The target is a bacterial RidA family protein: MAQARQVFDNLRQTLAAAGCSFGDVVKVTLFLTDVSDRSRINSVRQEHFGASRPASTLVEVSALAVPGAKVEVEAIAVMPS

The starting antibody Fv, numbered sequentially along each chain: VH: EVQLVESGGGLVQPGGSLRLSCAASGFTLDNFAMHWVRQAPGKGLEWVGWIHPFNGKTDYADSVKGRFTISADTSKNTAYLQMNSLRAEDTAVYYCARRDIRNSYWGQGTLVTVSS VL: DIQMTQSPSSLSASVGDRVTITCRASQDILNRLAWYQQKPGKAPKLLIYSGYYKPSGVPSRFSGSGSGTDFTLTISSLQPEDFATYYCQQRGSGRWTFGQGTKVEIK

The predicted pose of the binder on its target:
Amino acid sequence: MAQARQVFDNLRQTLAAAGCSFGDVVKVTLFLTDVSDRSRINSVRQEHFGASRPASTLVEVSALAVPGAKVEVEAIAVMPS
Amino acid sequence: EVQLVESGGGLVQPGGSLRLSCAASGFTLDNFAMHWVRQAPGKGLEWVGWIHPFNGKTDYADSVKGRFTISADTSKNTAYLQMNSLRAEDTAVYYCARRDIRNSYWGQGTLVTVSS
Amino acid sequence: DIQMTQSPSSLSASVGDRVTITCRASQDILNRLAWYQQKPGKAPKLLIYSGYYKPSGVPSRFSGSGSGTDFTLTISSLQPEDFATYYCQQRGSGRWTFGQGTKVEIK
């Protein structure tokens, strides 16, 4: 849970630097080391996306590059120009 | 579940000031850019400006720049439109809207009338 | 700013008619265009985003087409509840711009 909140908070900061918010996201991909965490991670995702519904992929992977990491998130957003 | 409610509209004399509120529920304001759009009676929609509540960045239509200020109080989950030096042409229903690519979330609007 | 020109400004049609509304942008906005329906006393309701796509709950009779500068909203078989004013909106910049509106009247 703490890692999940941190990755979404980091995503918000990155989006904001580009002038974007979660409403500008068209695709999100979640990578988990343990798919049994899906429901807990989905609740954090829904808190941030607030009924926004980007195309969404969630997959289990054997490991993430940072030691001890359990979740990563990446997104594609449309920048207002 | 997502709701936006505007308030603070009313009758004001030219040169006066008024502050509008946009109370958000069903989402966290910090996570979404917020726009103000107005509609004069019998006329079309006119964009007023926007704010990114997380970092406070704003932009304004040229017709209101220097007179209107958009702000947000994330602890109250509310955005604001401060309108100063009001003119008759500012008479309109004012909507707040959440910026979304695939969705549209607008309030029901609040009427501002600028008249002697 | 990007200017949006709608045509026609008003039209009158019968239930069952095919209705077409056009919108022209002053510069290329790719597919970053939305269409809204607004009924008297109500906030605008999104019909089409990104030129083509319909949000959930929008009837199949509504469709969008076009890209770049020229866009079209089509109502394939007009219904009594489609009496409204329709607006296009460019979303190609953070500074939103709307067309002047098209009022659709049912005979």

All structures and outcomes described here are computed predictions, plausible but unconfirmed by measurement.

## Heavy I101→K

Heavy I101 in CDR-H3 rests against target D24 and V78 and shares a backbone hydrogen bond with G23. Lysine here is predicted to destabilize the complex severely, so the starting design remains the current lead. The mutant cannot be placed reliably on the target. A likely cause is that a long, charged side chain suits the nonpolar surface of V78 poorly, even with acidic D24 nearby.

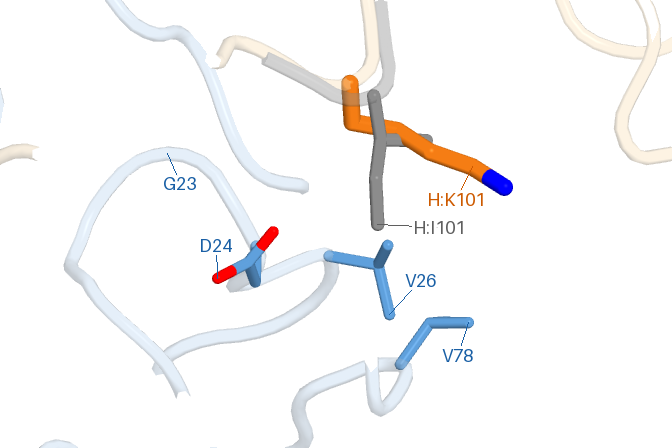
Heavy I101→K, with the old side chain in gray, the new one in orange, and target G23, D24, V26 and V78 in blue. Here and below, any dashes link polar atoms that lie close in one sampled model; the text follows the consensus of the predictions, so the two can differ.

## Heavy F32→N

Asparagine replaces heavy F32, a CDR-H1 ring lying against target F22, G23, F49, G50 and S52. Computed binding goes down sharply, and the mutation is dropped. No dependable binding mode emerges, probably because a small polar amide cannot cover the hydrophobic patch formed by the target's phenylalanines.

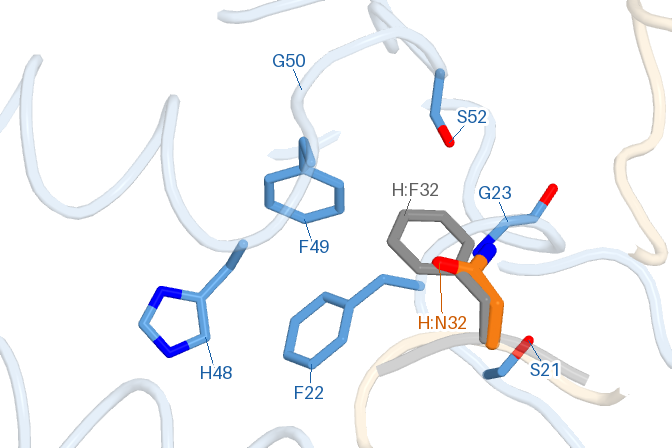
Heavy F32→N beside target F22, G23, F49, G50 and S52.

## Heavy R98→K

Heavy R98 in CDR-H3, which hydrogen-bonds to the backbone of target G50, becomes lysine. The mutant ranks about level with the current lead and is not kept. Lysine has no lasting contact and heavy F32 leaves G50, but heavy D100 now bonds to target S52 and heavy R102 to the backbone of target V25. These gains may offset the losses.

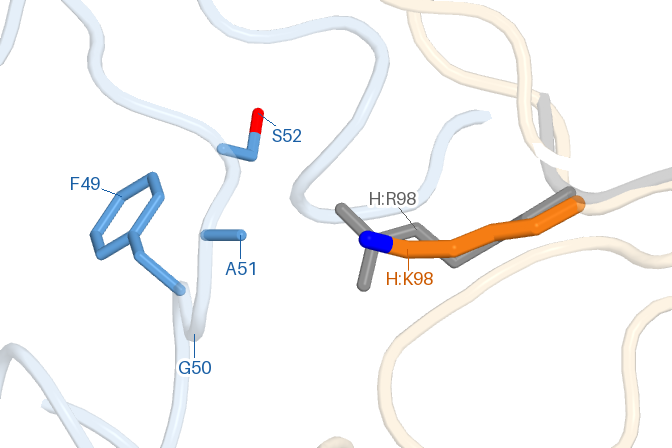
Heavy R98→K near target F49, G50, A51 and S52.

## Heavy D30→I and F54→Y

Heavy D30 in CDR-H1 only grazes target R12, while heavy F54 in CDR-H2 lies along the target helix at R12, Q13 and A16. With isoleucine and tyrosine in their places, the mutant is predicted to bind better and becomes the current lead.

I30 packs against R12 and Y54 keeps the helix contacts, although heavy N31 loses its bond to the backbone of target H48. Isoleucine may suit the aliphatic stretch of the arginine side chain, but neither mutation can be credited alone.

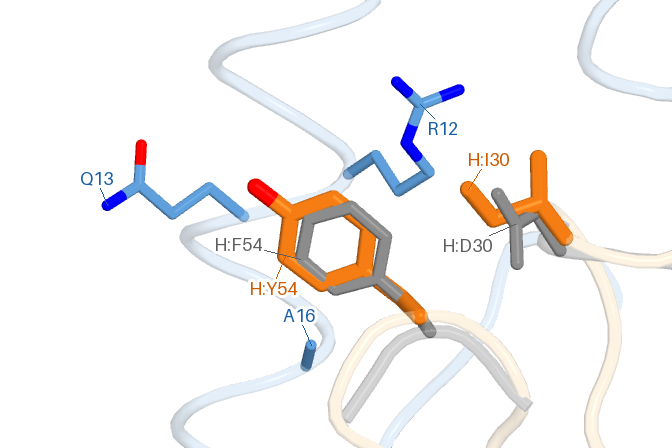
Heavy D30→I and F54→Y with target R12, Q13 and A16.

## Heavy Y54→H and I101→T

Histidine replaces heavy Y54 over target R12, Q13 and A16, and threonine replaces heavy I101 beside target G23, D24 and V78. The pair ranks far lower than the current lead and is discarded.

H54 keeps the helix packing and adds a hydrogen bond to R12, while heavy N55 loses its bond to A16. T101 retains the backbone bond to G23 but trades D24 and V78 for target V26. Reduced hydrophobic packing at 101 would agree with the lysine result, though histidine may share the blame.

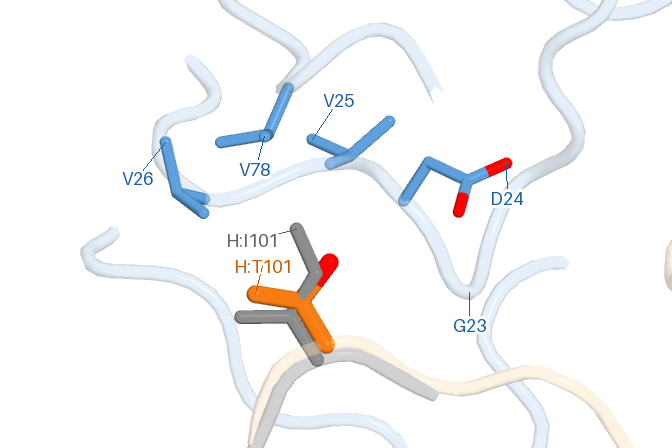
Heavy I101→T with target G23, D24, V26 and V78.

## Heavy R98→Y

In the current lead, heavy R98 only brushes target F49 through S52. Tyrosine is predicted to bind much worse, so arginine stays. The ring finds no stable partner, and despite some gains nearby, hydrogen bonds disappear between heavy A33 and target S21, heavy N55 and target A16, and heavy R99 and target G19. Since lysine is tolerated, the rigid bulk of tyrosine may be shifting how the loops sit.

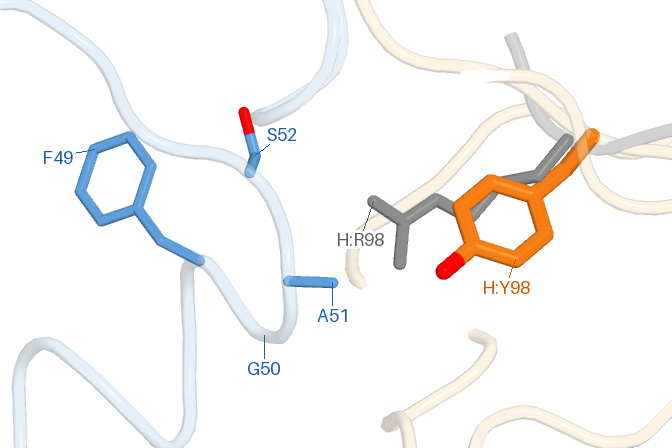
Heavy R98→Y near target F49, G50, A51 and S52.

## Heavy N31→M and D100→L

Heavy N31 hydrogen-bonds to target R12, pairs backbones with F22 and packs against F22 and H48. Heavy D100 has only faint contact with target G23 and S52. Changing them to methionine and leucine is predicted to destabilize the complex greatly, and neither is kept. The mutant has no trustworthy modelled placement. Loss of the asparagine's polar contact is a plausible cause, but an effect of leucine on CDR-H3 cannot be excluded.

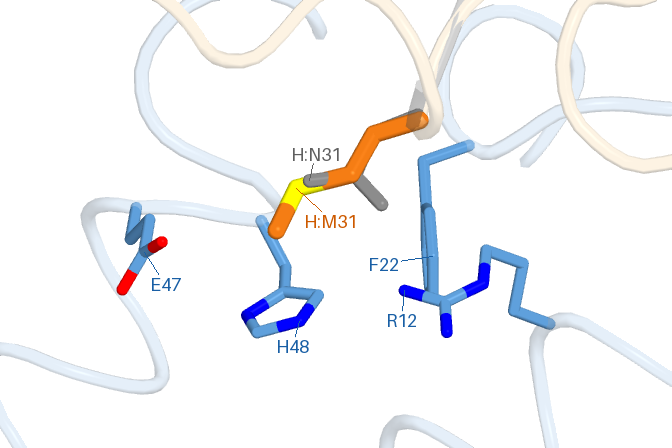
Heavy N31→M among target R12, F22, E47 and H48.

## Heavy F27→Q

Glutamine replaces heavy F27, a CDR-H1 residue that scarcely reaches target G50. The mutant is far inferior by the score and is set aside. Q27 has no persistent target contact, and heavy N31 regains its bond to target H48, so the contacts do not explain the drop. The phenylalanine may support the shape of CDR-H1 from within.

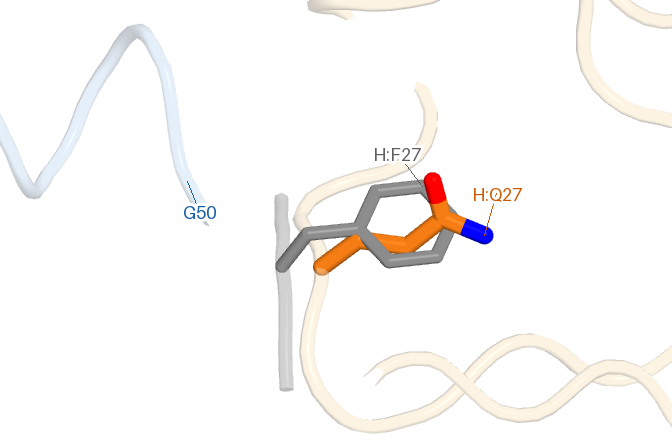
Heavy F27→Q near target G50.

## Light G92→Y

Light G92 in CDR-L3, in marginal contact with target P80 and S81, becomes tyrosine. Computed binding goes up, making this the current lead. Y92 packs against S81 and forms a backbone-to-backbone hydrogen bond with it. Light R32 exchanges its bond to target M79 for packing on V78, and light G94 loses a backbone bond to P80. The gain probably comes from giving the target's C-terminal end a side chain to lie against.

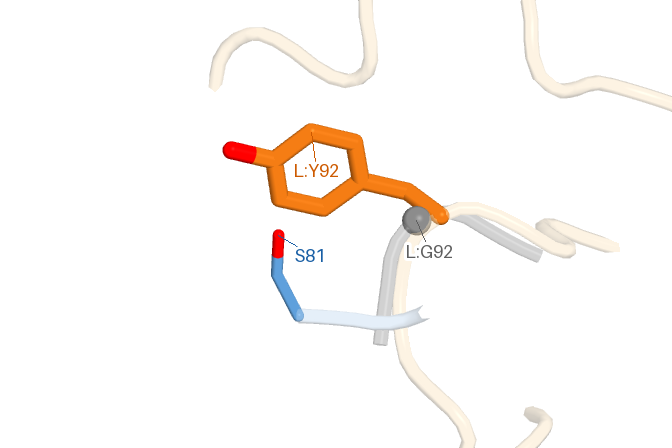
Light G92→Y beside target S81.

## Light G94→S

Light G94 skims target P80 and S81. Serine leaves computed binding essentially unchanged, and glycine stays. The new residue touches both just as faintly, suggesting that its hydroxyl finds nothing useful to do.

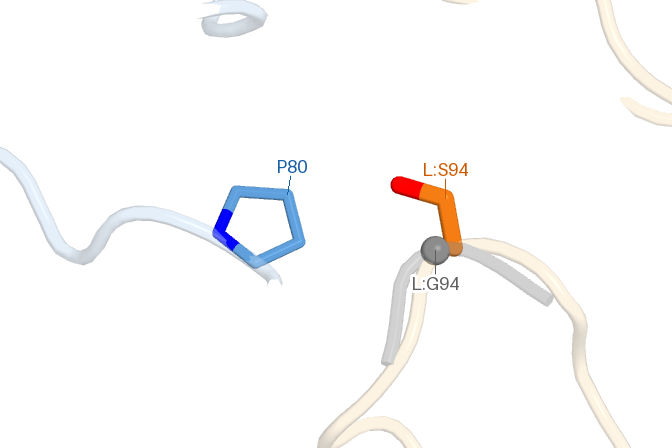
Light G94→S near target P80.

## Heavy A33→I

Heavy A33 in CDR-H1 hydrogen-bonds through its backbone to target S21. Isoleucine is predicted to stabilize the complex and joins the current lead. It preserves that bond and adds packing against target C20 and S21, apparently filling space that the alanine methyl leaves open.

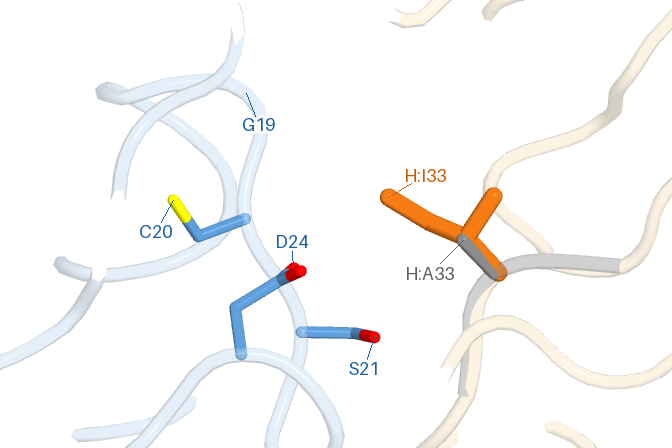
Heavy A33→I with target G19, C20, S21 and D24.

## Light G94→S with heavy I33 in place

Light G94, now only glancing off target P80, again becomes serine. The mutant ranks about the same as the current lead, which is retained. This time serine packs against P80, but that small contact seems to add little.

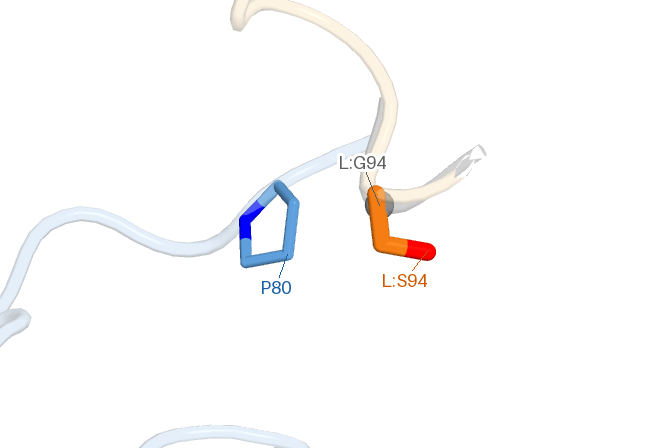
Light G94→S beside target P80.

## Heavy R102→I

Heavy R102 in CDR-H3 hydrogen-bonds to the backbones of target V26 and R53. With isoleucine there, the design is predicted to bind about equally well, and arginine stays. I102 loses those bonds and merely brushes R53. They may bring little net benefit, as is common when water can satisfy the same groups.

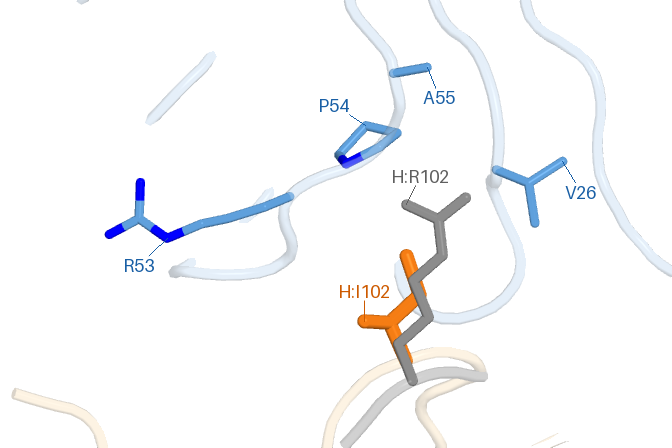
Heavy R102→I with target V26, R53, P54 and A55.

## Light K54→L

Leucine replaces light K54, a CDR-L2 residue with no regular target contact. The predicted stability of the complex holds steady, and the mutation is not adopted. Leucine also stays clear of the target, which likely explains the indifference.

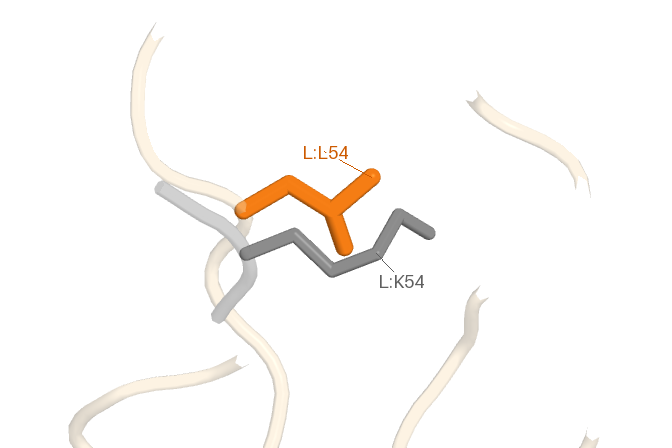
Light K54→L, with no target residue close enough to draw.

## Heavy R98→Q

Heavy R98, now at the fringe of target A51 and S52, becomes glutamine. By the score, the mutant is comparable to the current lead and does not replace it. Q98 makes no sustained contact, and heavy I101 and R102 let go of target V26, while heavy D100 gains packing on target G23 and S52 and a bond to S52. As with lysine, a flexible polar side chain seems to allow adjustments without the cost that tyrosine brings.

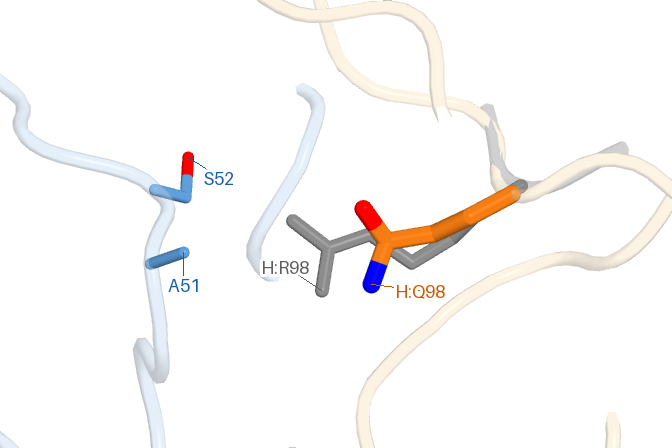
Heavy R98→Q near target A51 and S52.

## Heavy F32→M

Heavy F32 covers target F22, G23, F49 and G50. Methionine makes no appreciable difference to computed binding, so phenylalanine remains. M32 keeps F22 and F49, and heavy F27 picks up G50. Set against the asparagine result, this suggests that the site needs hydrophobic bulk but not necessarily a ring.

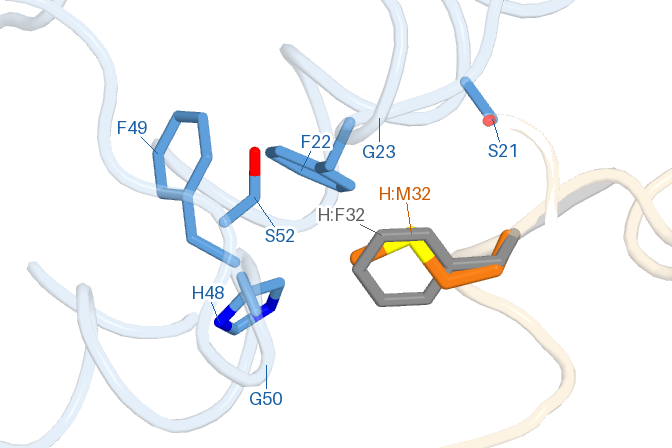
Heavy F32→M beside target F22, G23, F49 and G50.

## Light S93→R

Arginine replaces light S93, which lightly touches target P80 and S81 from CDR-L3. The mutant ranks lower and is rejected. R93 gains a backbone bond with P80 and packs against S81, so the contacts do not account for the decline. Confining a long, charged side chain may cost more than they return.

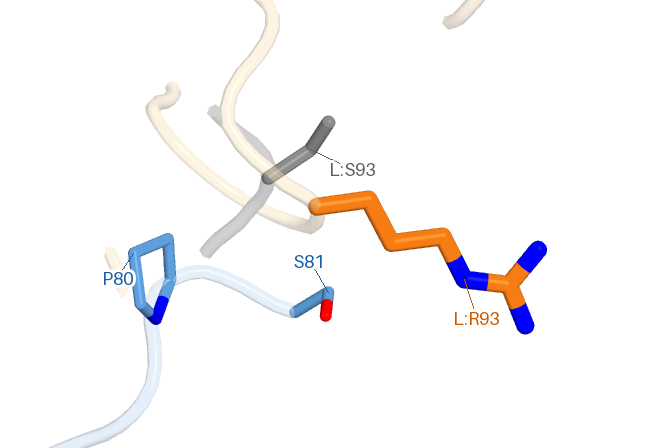
Light S93→R with target P80 and S81.

## The resulting design

The best design carries heavy D30→I, A33→I and F54→Y with light G92→Y. It is predicted to bind far better than the start, with a confidently modelled interface.

Its sequence: VH: EVQLVESGGGLVQPGGSLRLSCAASGFTLINFIMHWVRQAPGKGLEWVGWIHPYNGKTDYADSVKGRFTISADTSKNTAYLQMNSLRAEDTAVYYCARRDIRNSYWGQGTLVTVSS VL: DIQMTQSPSSLSASVGDRVTITCRASQDILNRLAWYQQKPGKAPKLLIYSGYYKPSGVPSRFSGSGSGTDFTLTISSLQPEDFATYYCQQRYSGRWTFGQGTKVEIK

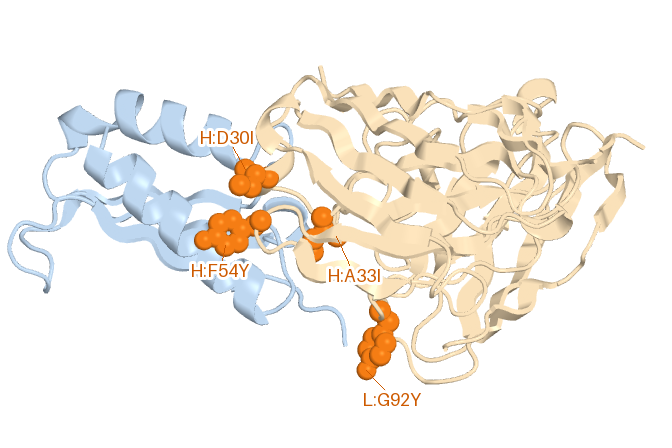
The final complex, with the target in pale blue, the binder in pale orange and the side chains that differ from the start as orange spheres.

## What the predictions favor

The modelled interface centers on target G19 through D24. Heavy N31, I33 and I101 hold this stretch through their backbones, heavy H52 bonds to target C20, and heavy R99 forms a salt bridge with target D24, although H52 and R99 are untested by mutation. Around these bonds, the predictions favor hydrophobic side chains: phenylalanine or methionine at heavy 32 against target F22 and F49, and isoleucine at heavy 33 and 101.

At the edges, they favor heavy I30 and Y54 together on the target's R12 to A16 helix, and tyrosine at light 92 against target S81. Heavy 98 accepts arginine, lysine or glutamine, while heavy 102, light 54 and light 94 tolerate the replacements tried.

The predictions argue against lysine at heavy 101, a small polar residue at heavy 32, tyrosine at heavy 98, glutamine at heavy 27 and arginine at light 93. They also disfavor the heavy pairs Y54→H with I101→T and N31→M with D100→L. Overall, they favor adding packing beside the existing backbone bonds while keeping the hydrophobic center intact.